Q: What surface of the target does the binder cover? The target is a helix-turn-helix domain-containing protein from Hyphomicrobiales, and the binder is a nanobody.

Target: MSRQKLFNIFSIKFNHTYHLGVWVNLTSEHLRAARALLRWEQTELANKSGVSKPTVARLEAKPGVISAHGPTIAALRSALEHAGIEFLNDGRPGVRLTPRGEV

Starting nanobody: QVQLVESGGGLVQPGGSLRLSCAASGFTFRESSMYWVRQAPGKGPEWLSHMGYLSRYGKYTDSVKGRFTISRDNAKNTLYLQMNSLKPDDTAVYYCVAFTFDGRVQLYWGQGTQVTVSS

Predicted structure:
């Protein structure tokens, strides 16, 4: 399964160039912090999410809420959550790690 | 074979309620990130609600917060969307979307279920 199939499937199916992802305020800082907790380089996040490394790099370079199509945001989030990351948004944004295989 | 089958849609009057179900098979449901996405006629897709791996709470877009509740039953491999206080603007096809993991993230979605809110 290629990274482009993930993006193309959503674009083709909905025939739309942008998505309403405003409820999920994933930021460049969330991505960098999550990678740091996992000890992942950008390449590992790209491999796990199916999002290209150039895209990961671009999204992390600009501070604040990442600007991407909904499927891209969801793929990044899902890869990080599967690895044990929880994104916190109770008025104090943050990330925490519960590694897989630990209590 | 991965399958996601939505059900529970229909015609309902404004102010009414519906509960959508998404029966999942062919992947490890409890380790998936689940979304509800709707698409109204002539509009782009709207990612309504999310229930992630390890998450005990759903997340919602502002347009449905307080009215819709996402939940999952990992024992039954089923995702739910309870929709209350329905408005005509909620008329759309509702899709269940799964992001699963098999070495890397994989994406699946269902065929959708129609919800029509009309007098």
């Amino acid at each position: 399964m290629s990274r482009q199939k993930l993006f193309n499937i959503f674009s083709i199916k909905f025939n739309h160039t942008y998505h309403l992802g405003v409820w999920v305020n994933l930021t460049s800082e969330h991505l960098r912090a999550a990678r740091a907790l996992l000890r992942w380089e950008q390449t590992e996040l790209a491999n796990k999410s199916g999002v290209s490394k150039p895209t990961v790099a671009r999204l992390e370079a600009k501070p604040g809420v990442i600007s991407a199509h909904g499927p891209t945001i969801a793929a990044l989030r899902s890869a990080l959550e599967h690895a044990g990351i929880e994104f916190l948004n109770d008025g104090r944004p943050g990330v925490r790690l519960t590694p897989r295989g630990e209590v | 074979q991965v399958q996601l089958v939505e059900s529970g849609g229909g015609l309902v009057q404004p102010g009414g309620s519906l509960r959508l179900s998404c029966a999942a098979s062919g992947f490890t449901f409890r380790e998936s990130s689940m979304y509800w996405v709707r698409q109204a006629p002539g509009k782009g897709p709207e990612w309504l609600s999310h229930m992630g791996y390890l998450s005990r709470y759903g997340k919602y877009t502002d347009s449905v917060k307080g009215r819709f509740t996402i939940s999952r039953d990992n024992a039954k491999n089923t995702l739910y969307l309870q929709m209350n206080s329905l408005k005509p603007d909620d008329t759309a096809v509702y899709y269940c979307v799964a992001f699963t993991f098999d070495g890397r993230v994989q994406l699946y979605w269902g065929q959708g279920t129609q919800v029509t809110v009309s007098s």

A: It covers a mostly helical surface, where alanines and a tryptophan lie among charged side chains. All structures and binding outcomes here are computational estimates, and none is measured. Numbering runs sequentially along each chain, with no antibody scheme. Changed residues always belong to the binder, and the residues they touch belong to the target.

Q: What does the first step, Y35I with R104H, do?

A: Y35 in CDR1 rests against target W23 and A74, and R104 in CDR3 against K48. The variant underperforms in silico, so the start remains the incumbent, the best design so far. No reliable pose emerges to show which change is responsible.

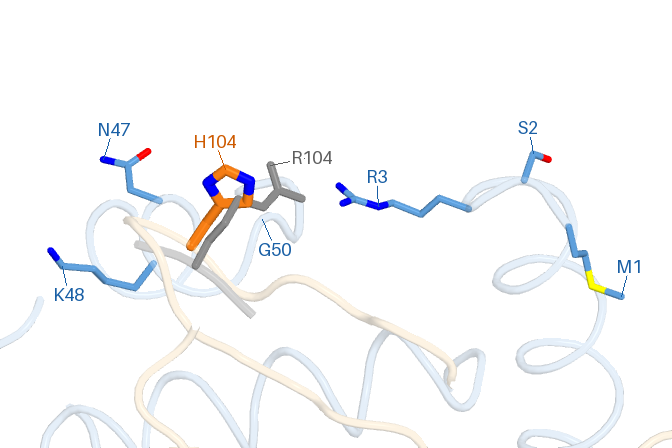
R104H near target N47, K48 and G50, with the old side chain gray, the new one orange and target residues blue. These views use one predicted model apiece and draw its polar contacts as dashes; only those that persist from model to model count as bonds in the text.

Q: What about G52P with F99W?

A: G52 in CDR2 grazes target E81, while F99 in CDR3 covers A74, A75 and S78. Predicted binding is greatly reduced, and the binder cannot be placed with confidence. Proline may strain the loop, or tryptophan may be too large against the helix.

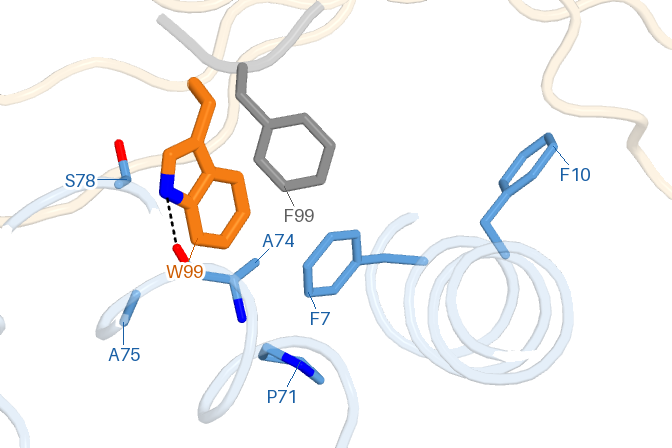
F99W beside target P71, A74, A75 and S78.

Q: And G52R with R104L?

A: These replace the glycine near target E81 and the arginine on K48. The modelled interface deteriorates sharply, leaving no dependable pose. Position 52 may have little room, though losing R104 could also matter.

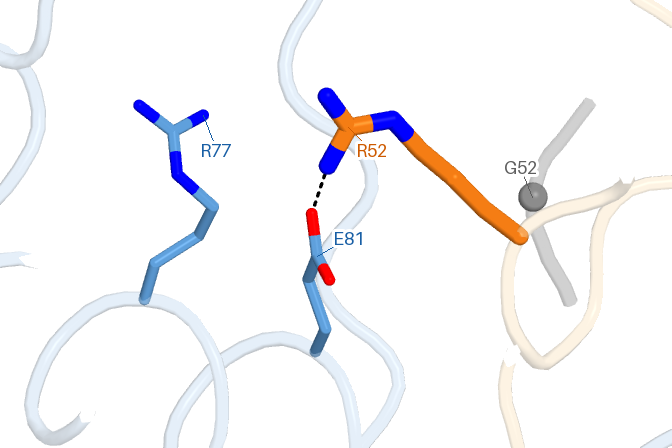
G52R near target R77 and E81.

Q: How do Y53R and L107E fare?

A: Y53 in CDR2 lies on target H82 and hydrogen-bonds to R100; L107 in CDR3 touches L6 and F10. Predicted binding is improved, and both changes enter the incumbent. In a shifted pose, R53 hydrogen-bonds to the backbone of E81 and H82 and lies against H82 and R100, while E107 only brushes K13 and P71. The new bonds may outweigh repulsion from R100, but neither change is tested alone.

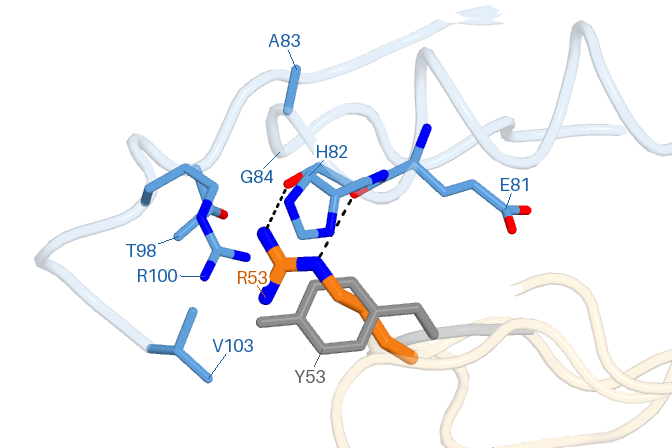
Y53R among target E81, H82 and R100.

Q: What happens with Y35W and R104H?

A: Y35 still meets target W23 and A74, and R104 now touches G50 as well as K48. This pair underperforms the incumbent in silico. W35 keeps the tyrosine's partners and adds V24, but H104 hardly reaches N47 and K48. The shorter histidine may give up useful packing, or the larger ring may fit less well.

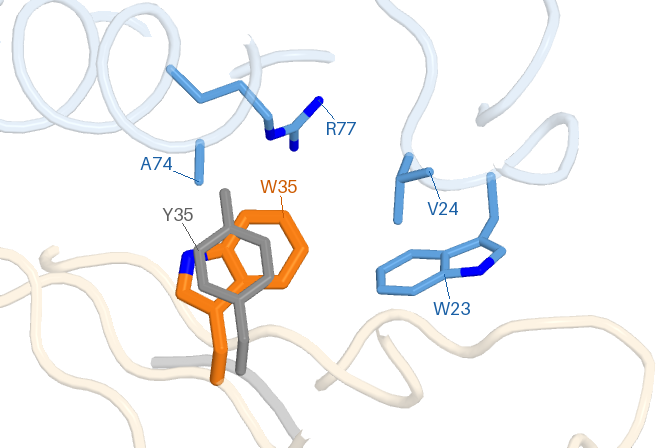
Y35W beside target W23, V24, A74 and R77.

Q: What comes of H50I with R53F?

A: H50 in CDR2 contacts target R77 and hydrogen-bonds to E81, while R53 bonds to the backbone of E81 and H82, close to R100. The modelled interface improves, and both changes are kept.

The pose shifts, with I50 against W23 and R77, and F53 against E81 and H82. The backbone of binder F53, L54 and S55 now hydrogen-bonds to E81, although F99 loses its packing on S78. Backbone amides suit a carboxylate, so this arrangement plausibly helps, as may removing a positive charge beside R100.

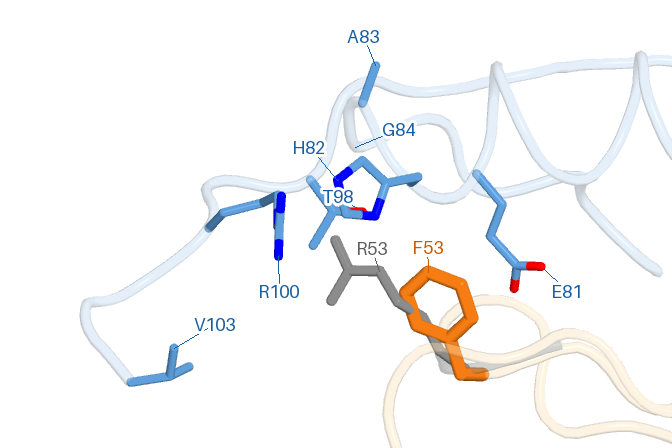
R53F near target E81, H82 and R100.

Q: What about T100Y and G103M in CDR3?

A: T100 only skims target S78, as G103 does K48. The variant underperforms by a wide margin in silico and has no trustworthy pose. Light contact need not mean spare room, and either larger side chain could disturb the loop.

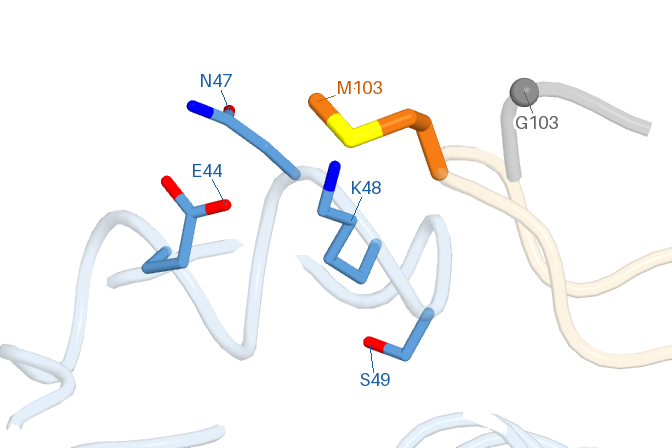
G103M near target N47, K48 and S49, with the variant laid onto the earlier design's pose.

Q: And Y35M with F53N?

A: Y35 now sits against target L20 and A74, and F53 against E81 and H82. Predicted binding is much reduced. With no reliable placement, lost aromatic packing at either site is only a possible explanation.

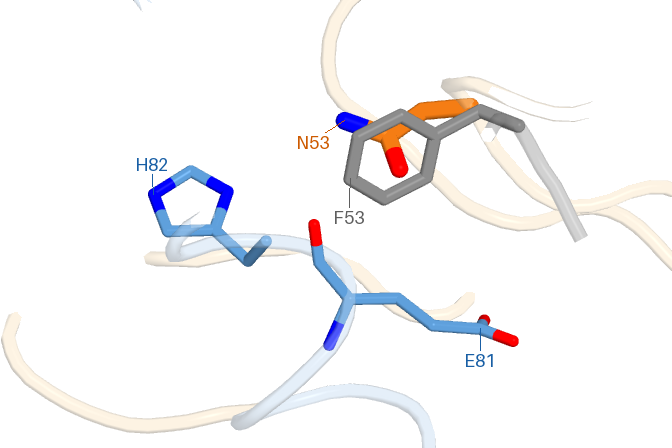
F53N beside target E81 and H82.

Q: How does G52Y with R104L compare?

A: G52 remains at the edge of target E81, and R104 on K48. The modelled interface deteriorates severely, and the pose is uncertain. Proline, arginine and tyrosine at 52 all accompany large losses, which suggests a need for glycine's small size or flexibility, though each comes with another change.

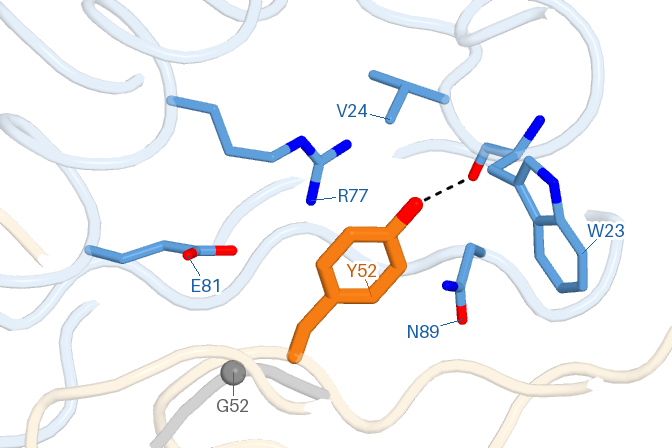
G52Y near target W23, R77 and E81.

Q: What do S55N and F101L do?

A: S55 in CDR2 hydrogen-bonds through its backbone to target E81 and also bonds to the backbone of F87. F101 in CDR3 touches K48 and H82. Predicted binding is reduced.

N55 only grazes E81, E86 and F87. L101 keeps H82 and adds a backbone bond to it, but loses K48. Binder F53 and L54 lose their bonds to E81, and Y57 its bond to L88, while W109 gains contact with I9. The loosening of CDR2 may account for the loss.

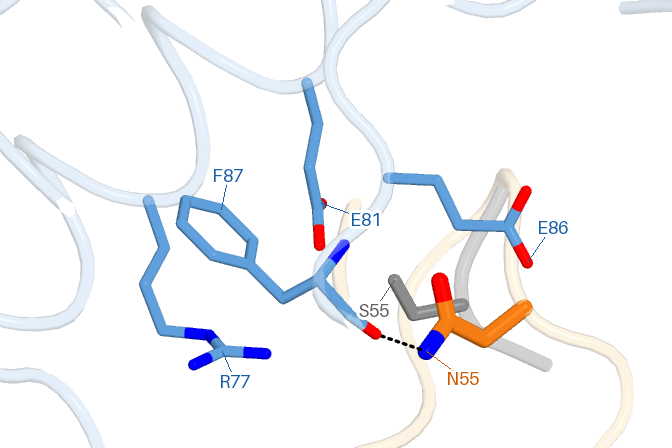
S55N among target R77, E81, E86 and F87.

Q: What if S55N comes with R56G?

A: S55 starts with the same bonds to target E81 and F87, and R56 has no lasting target contact. This variant outperforms the incumbent in silico and replaces it. As the pose shifts, N55 touches and hydrogen-bonds to E86, and binder L54 gains I85 and E86, although Y57 again loses its bond to L88. Glycine may let the loop settle against this target strand. The value of S55N seems to depend on its companion change.

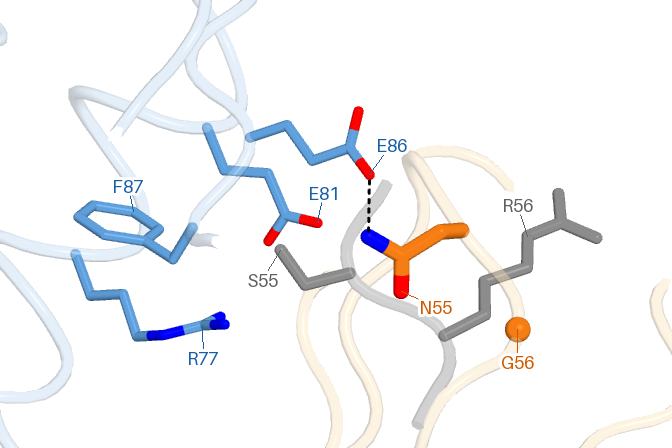
S55N and R56G near target E81, E86 and F87.

Q: How about N55L with F99S?

A: N55 holds target E86, while F99 covers P71, A74 and A75 and makes a backbone hydrogen bond to S78. Predicted binding is sharply reduced, with no credible pose. Leucine's side chain cannot hydrogen-bond and serine cannot cover what a ring does, so either could be responsible.

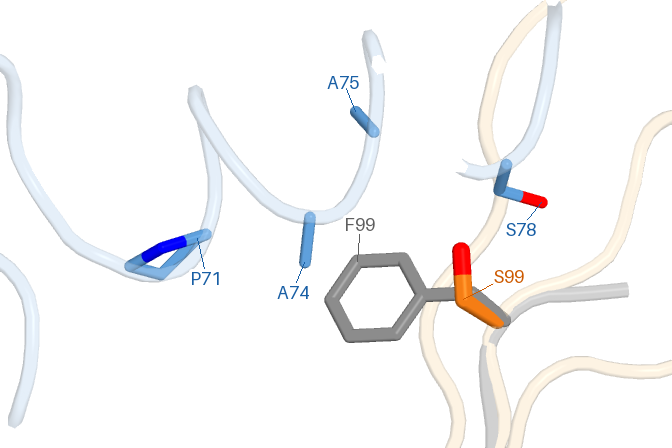
F99S beside target P71, A74, A75 and S78, with the variant laid onto the earlier design's pose.

Q: And Y35F with N55H?

A: Y35 contacts target L20 and A74, and N55 bonds to E86. In silico, the pair underperforms heavily and yields no settled pose. The tyrosine hydroxyl may matter, or histidine may fit poorly beside the strand.

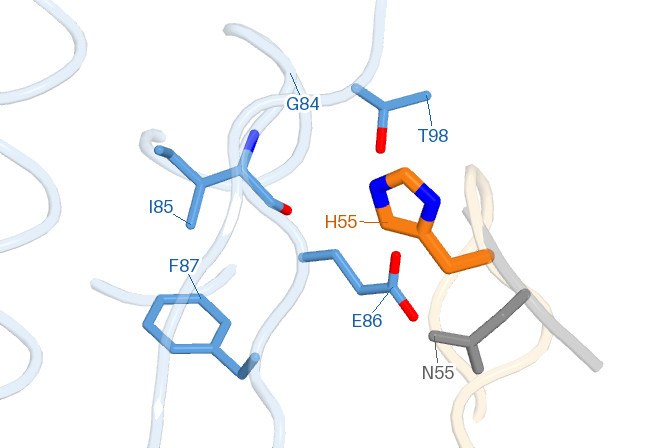
N55H near target I85, E86 and F87.

Q: What follows from Y35Q and F53R?

A: These remove the rings lying on target L20 and A74 and on E81 and H82. The modelled interface deteriorates greatly, with no reliable contacts to explain why. Arginine at 53 is part of an earlier gain, so the cause may be glutamine at 35 or the altered setting of CDR2.

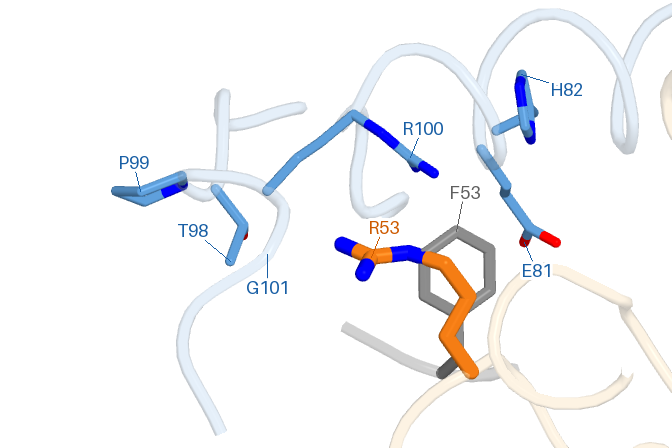
F53R beside target E81, H82 and R100.

Q: What about L54S with R104K?

A: L54 spans target E81, G84, I85 and E86, with a backbone bond to E81, and R104 leans on K48. Predicted binding is strongly reduced, and placement is uncertain. Serine probably gives up much of leucine's packing, and lysine may not replace arginine despite sharing its charge.

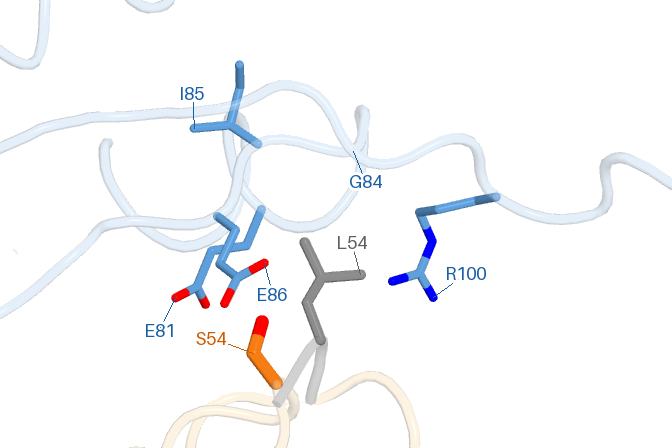
L54S among target E81, G84, I85 and E86.

Q: How do I50H and E107Q fare?

A: I50 lies against target W23 and R77, while E107 just brushes P71. The variant underperforms markedly in silico. Both new residues keep those contacts, but binder F53 and L54 lose their backbone bonds to E81, and W47 its backbone bond to W23. Added packing on target W23 and G50 apparently fails to compensate. Together with the earlier H50I step, this suggests that isoleucine helps CDR2 sit around E81.

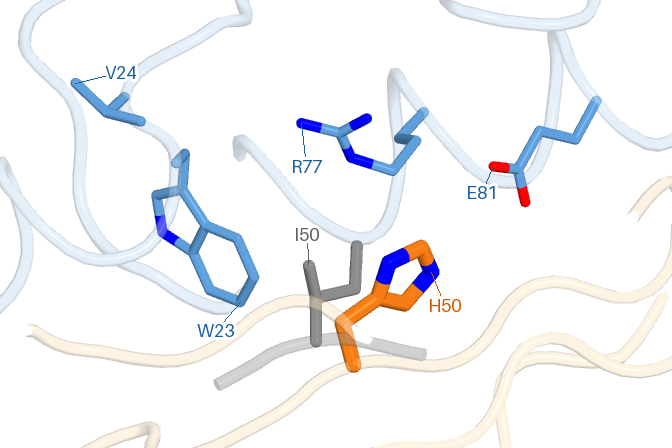
I50H near target W23, V24, R77 and E81.

Q: Which design is best overall?

A: The incumbent carrying H50I, Y53F, S55N, R56G and L107E. It far outperforms the start in silico, and its interface is predicted with confidence.

Its sequence: QVQLVESGGGLVQPGGSLRLSCAASGFTFRESSMYWVRQAPGKGPEWLSIMGFLNGYGKYTDSVKGRFTISRDNAKNTLYLQMNSLKPDDTAVYYCVAFTFDGRVQEYWGQGTQVTVSS

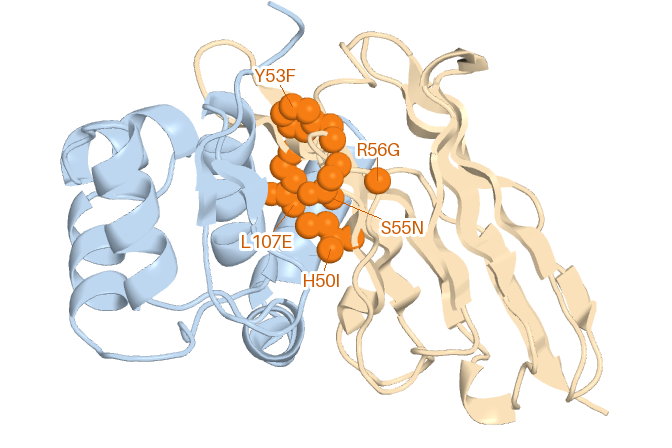
The whole final complex, with the target pale blue, the binder pale orange and side chains that differ from the start as orange spheres.

Q: What does this target want from a binder?

A: The predictions favor a CDR2 whose backbone bonds to target E81, with hydrophobic I50 on W23 and R77, aromatic F53 on H82, and L54 and polar N55 along the strand at E86, followed by glycine at 56.

They also favor keeping the binder's rings Y35, W47 and F99 around target A74, and its F101, R104 and V105 against K48. Binder E31 forms a salt bridge with R100 and S33 bonds to E81, though neither is tested.

The predictions argue against replacing G52, Y35 or R104, enlarging T100 and G103 together, or putting small polar residues at 53, 54 or 99. Every step pairs two changes, so these preferences for single positions remain inferences.